# Tuning a nanobody against a NUDIX hydrolase

The surface this nanobody covers is a mostly helical patch on a NUDIX hydrolase from Pseudomonadota, where leucines and a phenylalanine lie among arginines. Nothing here is measured in a lab: the structures are computed, and each effect is judged from a predicted interface.

Target: MSTTPSPAPHRAILCHFDGYSAALLFARWADGSLLWPVPLPADAVSADDIGVPNDGEALRQRVVAQLGVNDADVVCLPEFDEGFRGADGSEGRVHLLRFTTFEAPAAAIEPAGGTFRHLPALRGCDRGELALLREVFNLLVGGNARR

Starting nanobody: QVQLQESGGGLVMTGGSLRLSCAVSGRQSDIDRYAWFRQAPGKEREFVSGMFILIDFIYSADSVKDRFTISRDKTKNTVYLQMNSLKPEDTAVYYCAASSAEGMPNFGDEKGYDYWGQGTQVTVSS

The predicted pose of the binder on its target:
């Protein structure tokens, strides 16, 4: 009875980004976190060289299945892959999933307790999540959004 | 209700440095980003550098990204532009801008900024 059940080692930030209007929305879940299916562990830090494989496509497929979203409507952005380690020693990866629909699909995430939010509405998010958002903006705004 | 006042402009030699200040007064709780723009005589106003406050994200135009740095001192309610390695083509009126708009417009789109200062002149001599 010595092991604590591990949380899901792969987490996702779900976003909707229109490159023409630069409108960027993030799914925020009922617990206030930006991460699906669970938030970062307490005092999580960025980490390299962790024992969790880089498997963002498998995570995308789980999101499709569990949230009931259309498979064609969401892509994994492989340039974003952020490893973390919690104070409890847990390790994981955060992946970035982007909806490709014309509008952010509010109805698709509502049953799971999700709502899409603009950046100013995320003031209450955890510091670790805000650091992840900075990396999302570096990717999508700072140089690679054209790809 | 937000007022912006630039200061710190002046005449400086090529290769020199200058620090611009933007004093922010009034109700600031709604402000989500600041930017600096500049306008040379006869040219359109152009984006220089900007920041989103919440995530401390900074983005600068390619022409200045290695030389100019935007920053903010929350305790003084002041936004700064540190300008290093100045060139004659940096000569312009520099404007501080702020926005409370939702979403994330292109930093370079002046239409996305609600509040503007009156500007401060920077002149870089050869």
């Amino acid at each position: 009875m010595s092991t604590t059940p591990s949380p899901a080692p792969h987490r996702a930030i779900l976003c909707h980004f229109d490159g023409y209007s630069a409108a960027l929305l993030f799914a925020r879940w009922a617990d206030g976190s930006l991460l699906w299916p669970v938030p970062l562990p307490a005092d999580a830090v960025s980490a390299d060289d962790i024992g969790v494989p880089n498997d963002g496509e498998a995570l995308r497929q789980r999101v499709v299945a569990q949230l009931g979203v259309n498979d064609a409507d969401v892509v994994c952005l492989p340039e974003f892959d952020e490893g973390f380690r919690g104070a409890d020693g847990s390790e994981g990866r955060v992946h970035l999933l982007r909806f490709t629909t014309f509008e952010a699909p509010a109805a698709a995430i509502e049953p799971a307790g999700g709502t899409f939010r603009h950046l100013p509405a995320l003031r209450g998010c955890d510091r670790g999540e805000l650091a992840l958002l900075r990396e999302v903006f570096n990717l999508l705004v700072g140089g690679n959004a054209r790809r | 209700q937000v007022q912006l006042q630039e200061s710190g402009g002046g005449l400086v030699m090529t290769g020199g440095s200058l620090r611009l200040s933007c004093a922010v007064s009034g109700r600031q709780s709604d402000i989500d980003r600041y930017a600096w723009f500049r306008q040379a005589p006869g040219k359109e106003r152009e984006f220089v550098s900007g920041m989103f406050i919440l995530i401390d994200f900074i983005y600068s135009a390619d022409s200045v990204k290695d030389r100019f740095t935007i920053s903010r001192d929350k305790t003084k309610n002041t936004v700064y532009l540190q300008m290093n390695s100045l060139k004659p083509e940096d000569t312009a009126v520099y404007y501080c801008a702020a926005s409370s708009a939702e979403g994330m417009p292109n930093f370079g789109d002046e239409k996305g900024y609600d509040y503007w200062g009156q500007g401060t002149q920077v002149t870089v001599s050869s």

Numbering runs sequentially along each chain, without an antibody scheme. Each candidate changes the template, meaning the best design so far.

## S29H + D32T + I55T

Is S29H + D32T + I55T worth making?

Result: Probably not; predicted binding falls sharply.

In CDR1, Ser29 grazes the target's Arg123 and Asp32 touches its Pro120. Ile55, in CDR2, nestles among the target's Leu119, Leu130, Leu133, Arg134 and Phe137. Polar threonine may suit that greasy site poorly, but the candidate has no reliable pose and the changes cannot be separated.

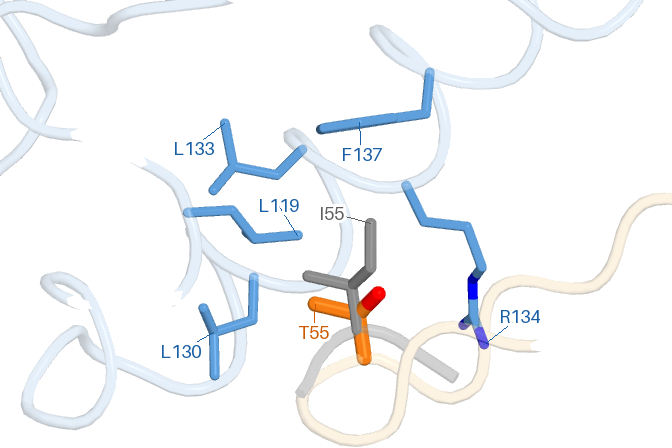
I55T on the template's pose near target Leu119, Leu133 and Phe137, with the old side chain gray, the new orange and target residues blue. Each close-up shows one of several predicted models, with close polar atoms joined by dashes; some don't hold up in repeat predictions, and the text doesn't count them.

## G103D

Is binding stronger or weaker with G103D?

Result: Neither; it is predicted to be about equal.

This CDR3 position only brushes the target's His118 as glycine or aspartate, although the binder's Pro105 now meets that histidine. The template stays.

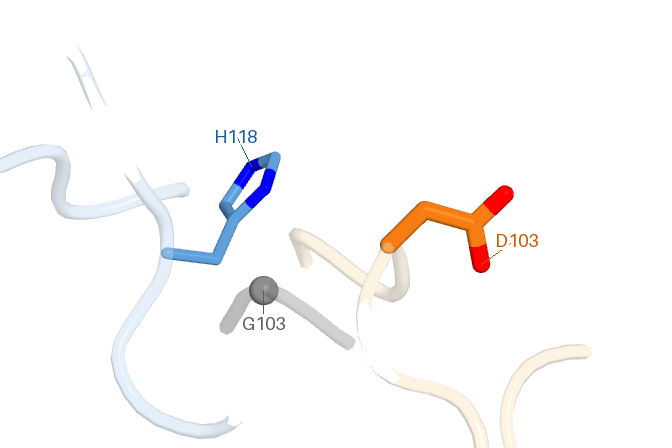
G103D beside target His118, with the old binder laid onto the new pose.

## I55F + D56W + G103T

Would I55F + D56W + G103T hurt binding?

Result: Yes, it is predicted to hurt badly.

Ile55 is closely surrounded, while Asp56 and Gly103 skim the target's Arg134 and His118. Adjacent large rings may crowd CDR2, though no trustworthy pose emerges to show it.

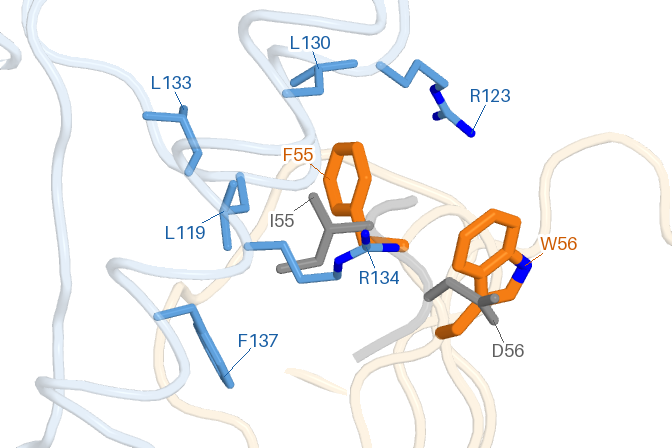
I55F + D56W with target Leu119, Arg134 and Phe137.

## L54D + Y59D + G103S

Does L54D + Y59D + G103S undermine the template?

Result: Yes, severely, according to the prediction.

The binder's Leu54 lies against the target's Leu119, Leu122, Arg123 and Leu130, and its Tyr59 against Gly142. Burying aspartate among leucines is probably costly, but the model cannot place this candidate and no change is isolated.

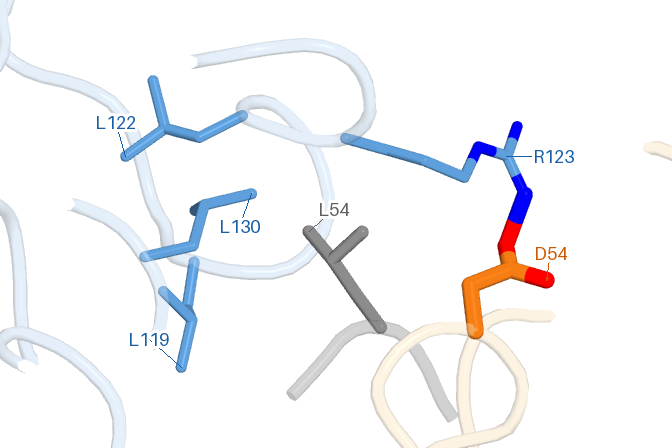
L54D with target Leu119, Leu122, Arg123 and Leu130.

## S29T + I55L + Y59F

Is S29T + I55L + Y59F favourable or unfavourable?

Result: Strongly unfavourable for predicted binding.

These mild-looking changes add a methyl near the target's Arg123, move a branch beside its Phe137 and remove a hydroxyl near its Gly142. Together they leave no convincing pose.

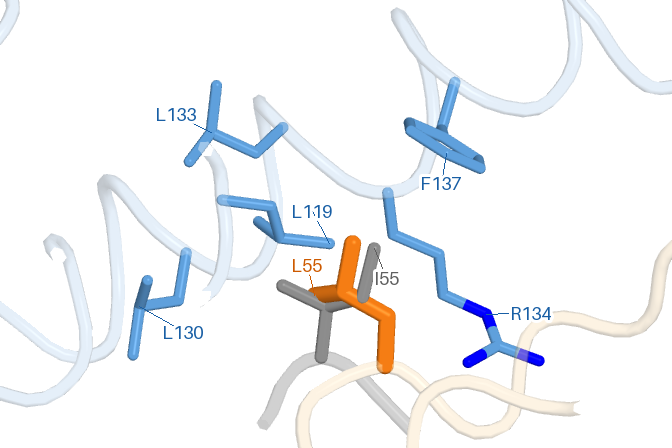
I55L with target Leu119, Leu133 and Phe137.

## I55R

Does I55R gain or lose affinity?

Result: It loses a great deal of predicted affinity.

This change alone makes the pose unreliable. A long, positive side chain probably fits poorly among the target's leucines and beside its Arg134.

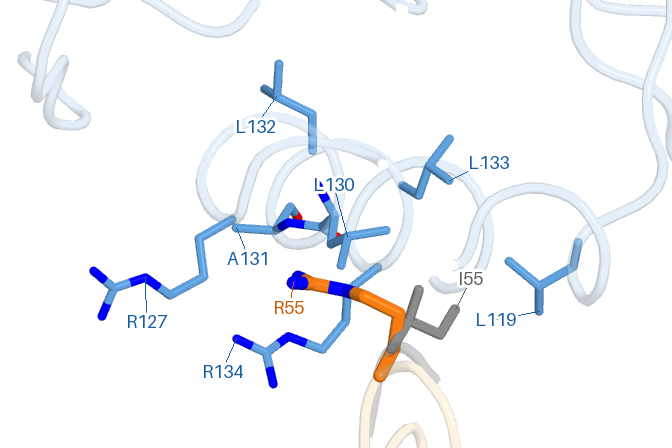
I55R on the template's pose near target Leu119, Leu130 and Arg134.

## I55M

Is I55M worth a try?

Result: Probably not; a steep drop in binding is predicted.

Methionine is hydrophobic too, yet the model finds no dependable pose. The site around the target's Leu133 and Phe137 seems to need isoleucine's compact, branched shape.

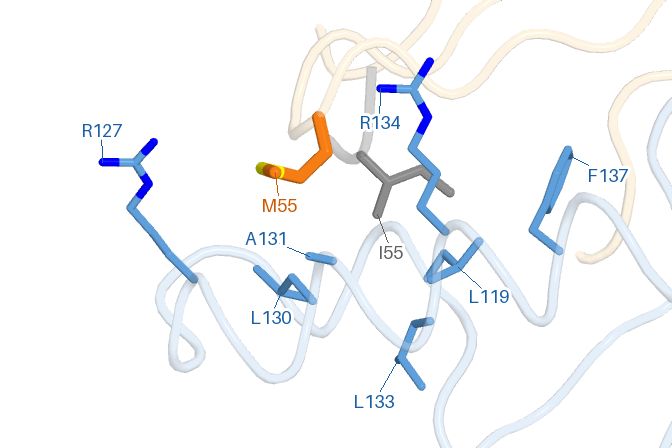
I55M with target Leu130, Leu133 and Phe137.

## I55A + F57L + P105I

Stronger or weaker with I55A + F57L + P105I?

Result: Much weaker, by prediction.

Alanine shrinks position 55, leucine replaces a ring touching the target's Phe137, Asn138 and Val141, and isoleucine loosens CDR3 near its Ala22. Lost packing is a plausible cause, but the pose is too uncertain to tell.

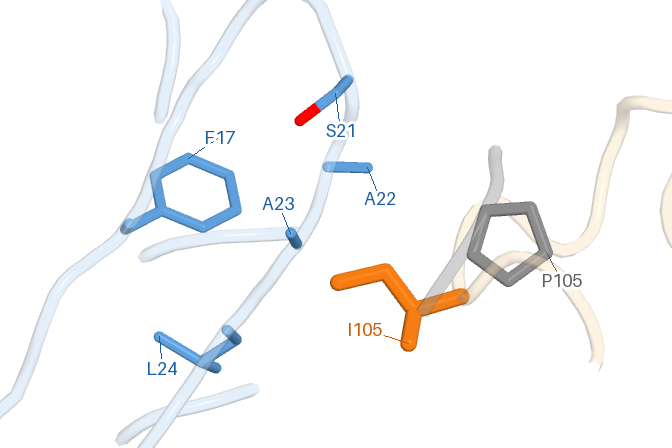
P105I on the template's pose near target Ser21, Ala22 and Ala23.

## F57N

Would F57N hurt the nanobody's grip?

Result: Yes, heavily, the model predicts.

No credible pose remains. Small, polar asparagine probably cannot replace the broad face that the binder's Phe57 offers the target's Phe137.

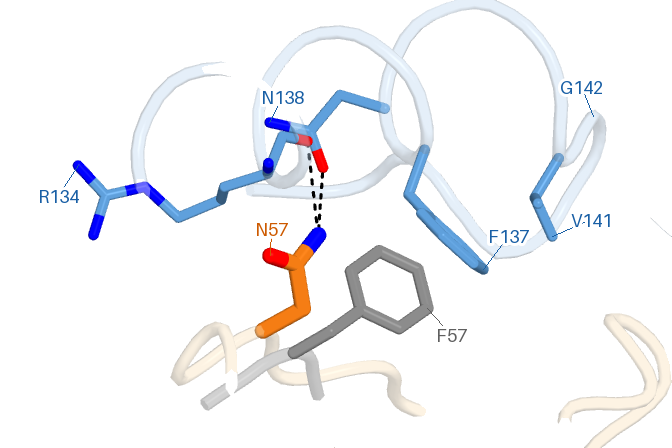
F57N with target Phe137, Asn138 and Val141.

## L54Y + I55T + Y59Q

Does L54Y + I55T + Y59Q undercut what the template does well?

Result: Yes; predicted binding is far weaker.

Both aliphatic side chains facing the target's Leu119 are replaced, as is the ring at its Gly142. With the pose unresolved, their separate costs are unknown.

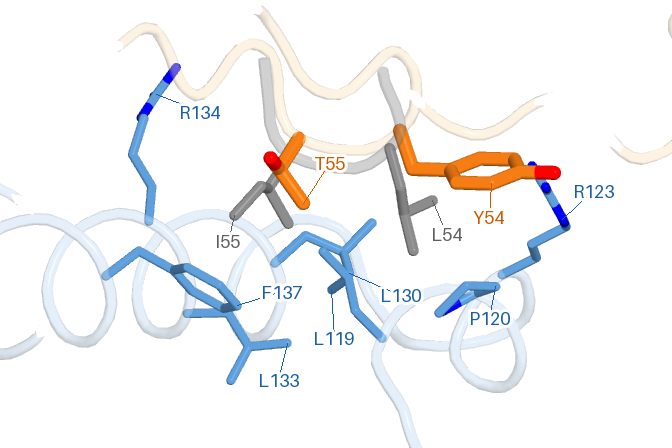
L54Y + I55T on the template's pose near target Leu119, Arg123 and Phe137.

## L54I

Is L54I favourable or unfavourable?

Result: Unfavourable; binding is predicted to fall.

Isoleucine keeps the target's Leu119 and Arg123 but loses Leu122 and Leu130. Branching nearer the backbone apparently shortens its reach, so the starting design remains the template.

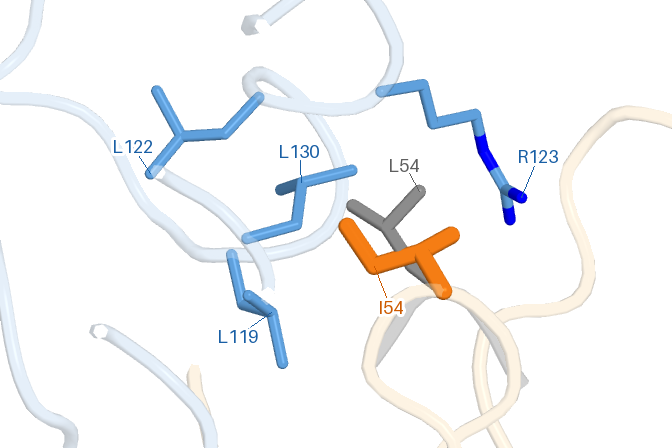
L54I with target Leu119, Leu122, Arg123 and Leu130.

## D32Y + F52I + M104V

Does D32Y + F52I + M104V gain or lose affinity?

Result: Neither; predicted affinity is about conserved.

Tyr32 still meets the target's Pro120, now joined by the binder's Glu102, and Ile52 keeps the target's Leu119 and Phe137. Met104 skims the target from Ser21 to Leu24, whereas Val104 skims only Ala22. The ring at 52 looks dispensable, but the template stays.

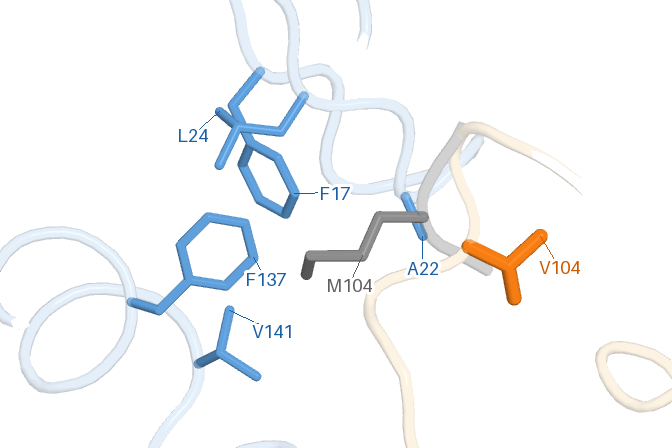
M104V with target Ala22, Leu24 and Phe137.

## F57Y + F107Y + D109R

Is F57Y + F107Y + D109R worthwhile?

Result: Probably, yes. A gain in binding is predicted.

The pose shifts. Tyr57 keeps the target's Phe137 and Asn138 and trades Val141 for Arg134. CDR3 position 107, previously unengaged, now rests against the target's Ala22 and Val141, and the binder's Ala101 reaches Pro120. Position 109 has no lasting contact before or after. Broader coverage may explain the gain, and all three changes enter the template.

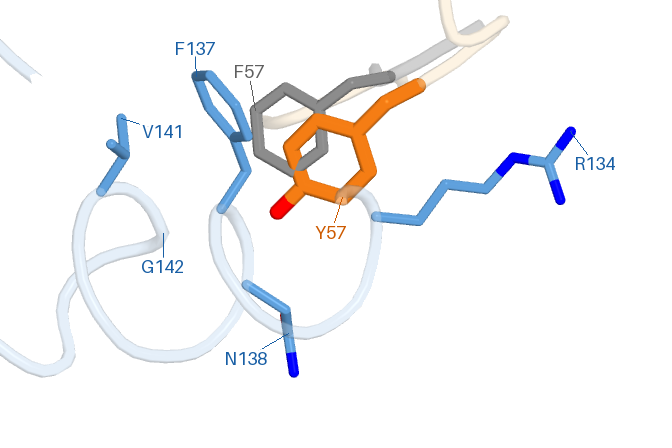
F57Y with target Arg134, Phe137, Asn138 and Val141.

## I31V + S100T + N106R

Does I31V + S100T + N106R make binding stronger or weaker?

Result: Stronger, in the prediction.

Positions 31 and 100 make no steady contact either way. Arg106 leans on the target's Ser21, which asparagine only grazed, and the binder's Tyr57 gains a hydrogen bond to Phe137's backbone. Met104 and Pro105 settle on the target's His118 and Pro120, while Ala101 leaves Pro120 and Pro105 leaves Ala23. Credit cannot be divided, and all three changes carry forward.

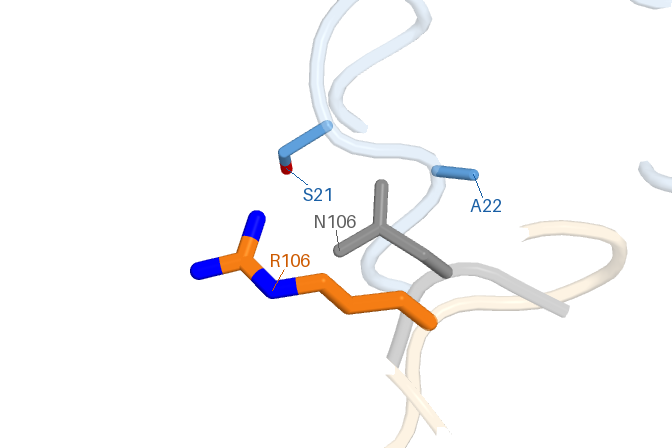
N106R with target Ser21 and Ala22.

## F52V

Would F52V hurt binding?

Result: No, it is predicted to help greatly.

Valine only brushes the target's Leu119 and Phe137, where phenylalanine pressed against them. The binder's Leu54 also loses Leu122, and Ile55 loses packing with Leu130 and Arg134. But the framework engages: Phe47 meets the target's Ala145, and Asp62 forms a salt bridge with its Arg146. Removing bulk may let the nanobody settle more favourably. This becomes the template.

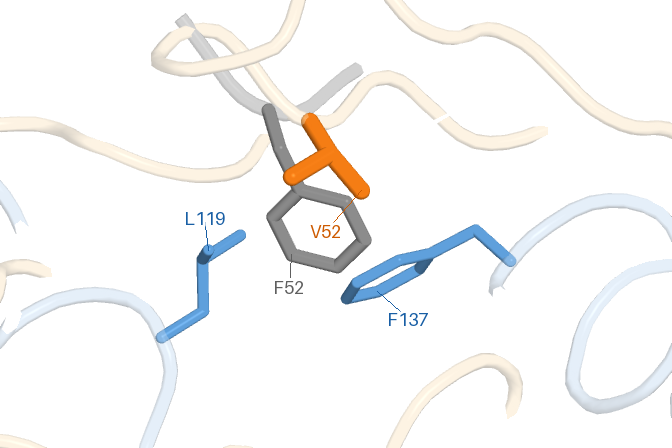
F52V with target Leu119 and Phe137.

## R106P

Does R106P undermine the template?

Result: Yes, by a wide predicted margin.

Proline scarcely reaches the target's Ser21. The binder's Pro105 leaves His118 and Pro120, and its Tyr107 loses a backbone hydrogen bond with Ala22. CDR2 regains the target's Leu122 and Leu130, but that does not compensate. Proline's rigid backbone probably distorts CDR3.

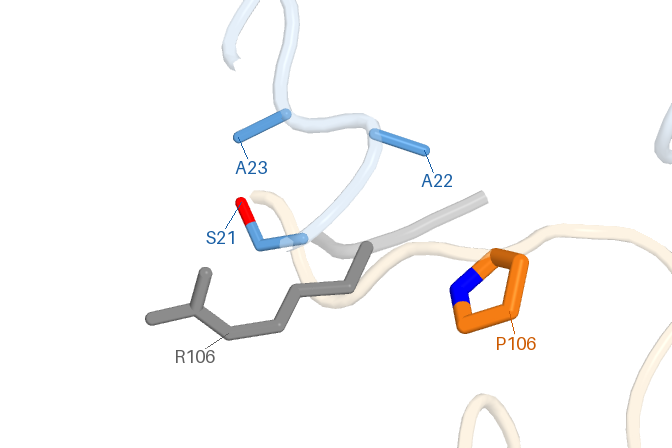
R106P with target Ser21, Ala22 and Ala23.

## Y59G

Is Y59G favourable or unfavourable?

Result: Unfavourable; weaker binding is expected.

Tyr59 by now covers the target's Val141 and Ala145, and glycine holds neither. The binder's Phe47 loses Ala145 and Tyr57 loses its hydrogen bond, suggesting that the ring supports its neighbours. New contacts elsewhere, including a salt bridge from the binder's Asp56 to Arg134, fall short. The template stays.

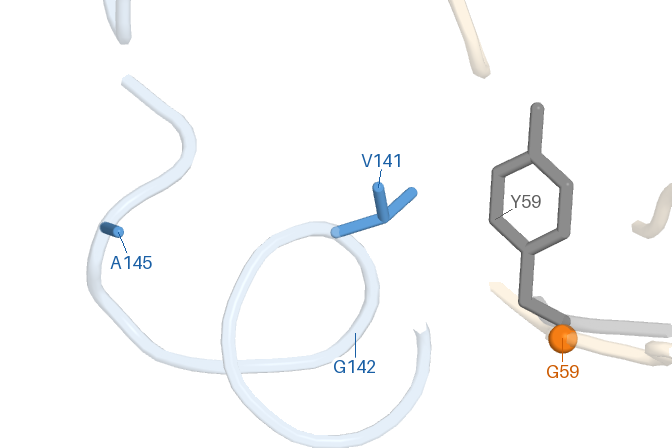
Y59G with target Val141, Gly142 and Ala145.

## What this target wants

The best design carries I31V + F52V + F57Y + S100T + N106R + F107Y + D109R. Its modelled interface is confident, and its predicted binding is far better than at the start.

Final nanobody: QVQLQESGGGLVMTGGSLRLSCAVSGRQSDVDRYAWFRQAPGKEREFVSGMVILIDYIYSADSVKDRFTISRDKTKNTVYLQMNSLKPEDTAVYYCAASTAEGMPRYGREKGYDYWGQGTQVTVSS

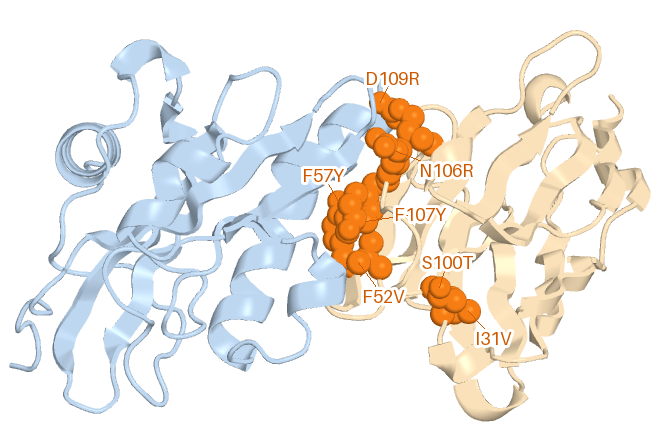
The final complex, with the target pale blue, the binder pale orange and changed side chains as orange spheres.

The predictions favor a precisely shaped CDR2: Leu54 and Ile55 against the target's Leu119 and its neighbours, small Val52 nearby, an aromatic at 57 against Phe137 and tyrosine at 59 over Val141 and Ala145. In the framework, Phe47 meets the target's Ala145 and acidic Asp62 pairs with its Arg146, although the binder's Lys65 puts a like charge close by.

In CDR3, they favor Met104 and Pro105 at the target's His118, Arg106 at its Ser21, and Tyr107 bridging Ala22 and Val141. The binder's Arg109 also ends up hydrogen bonding to the backbone of the target's Gly19 and Tyr20.

They argue against replacing Ile55, rebranching Leu54, stripping the rings from 57 or 59, and putting proline at 106.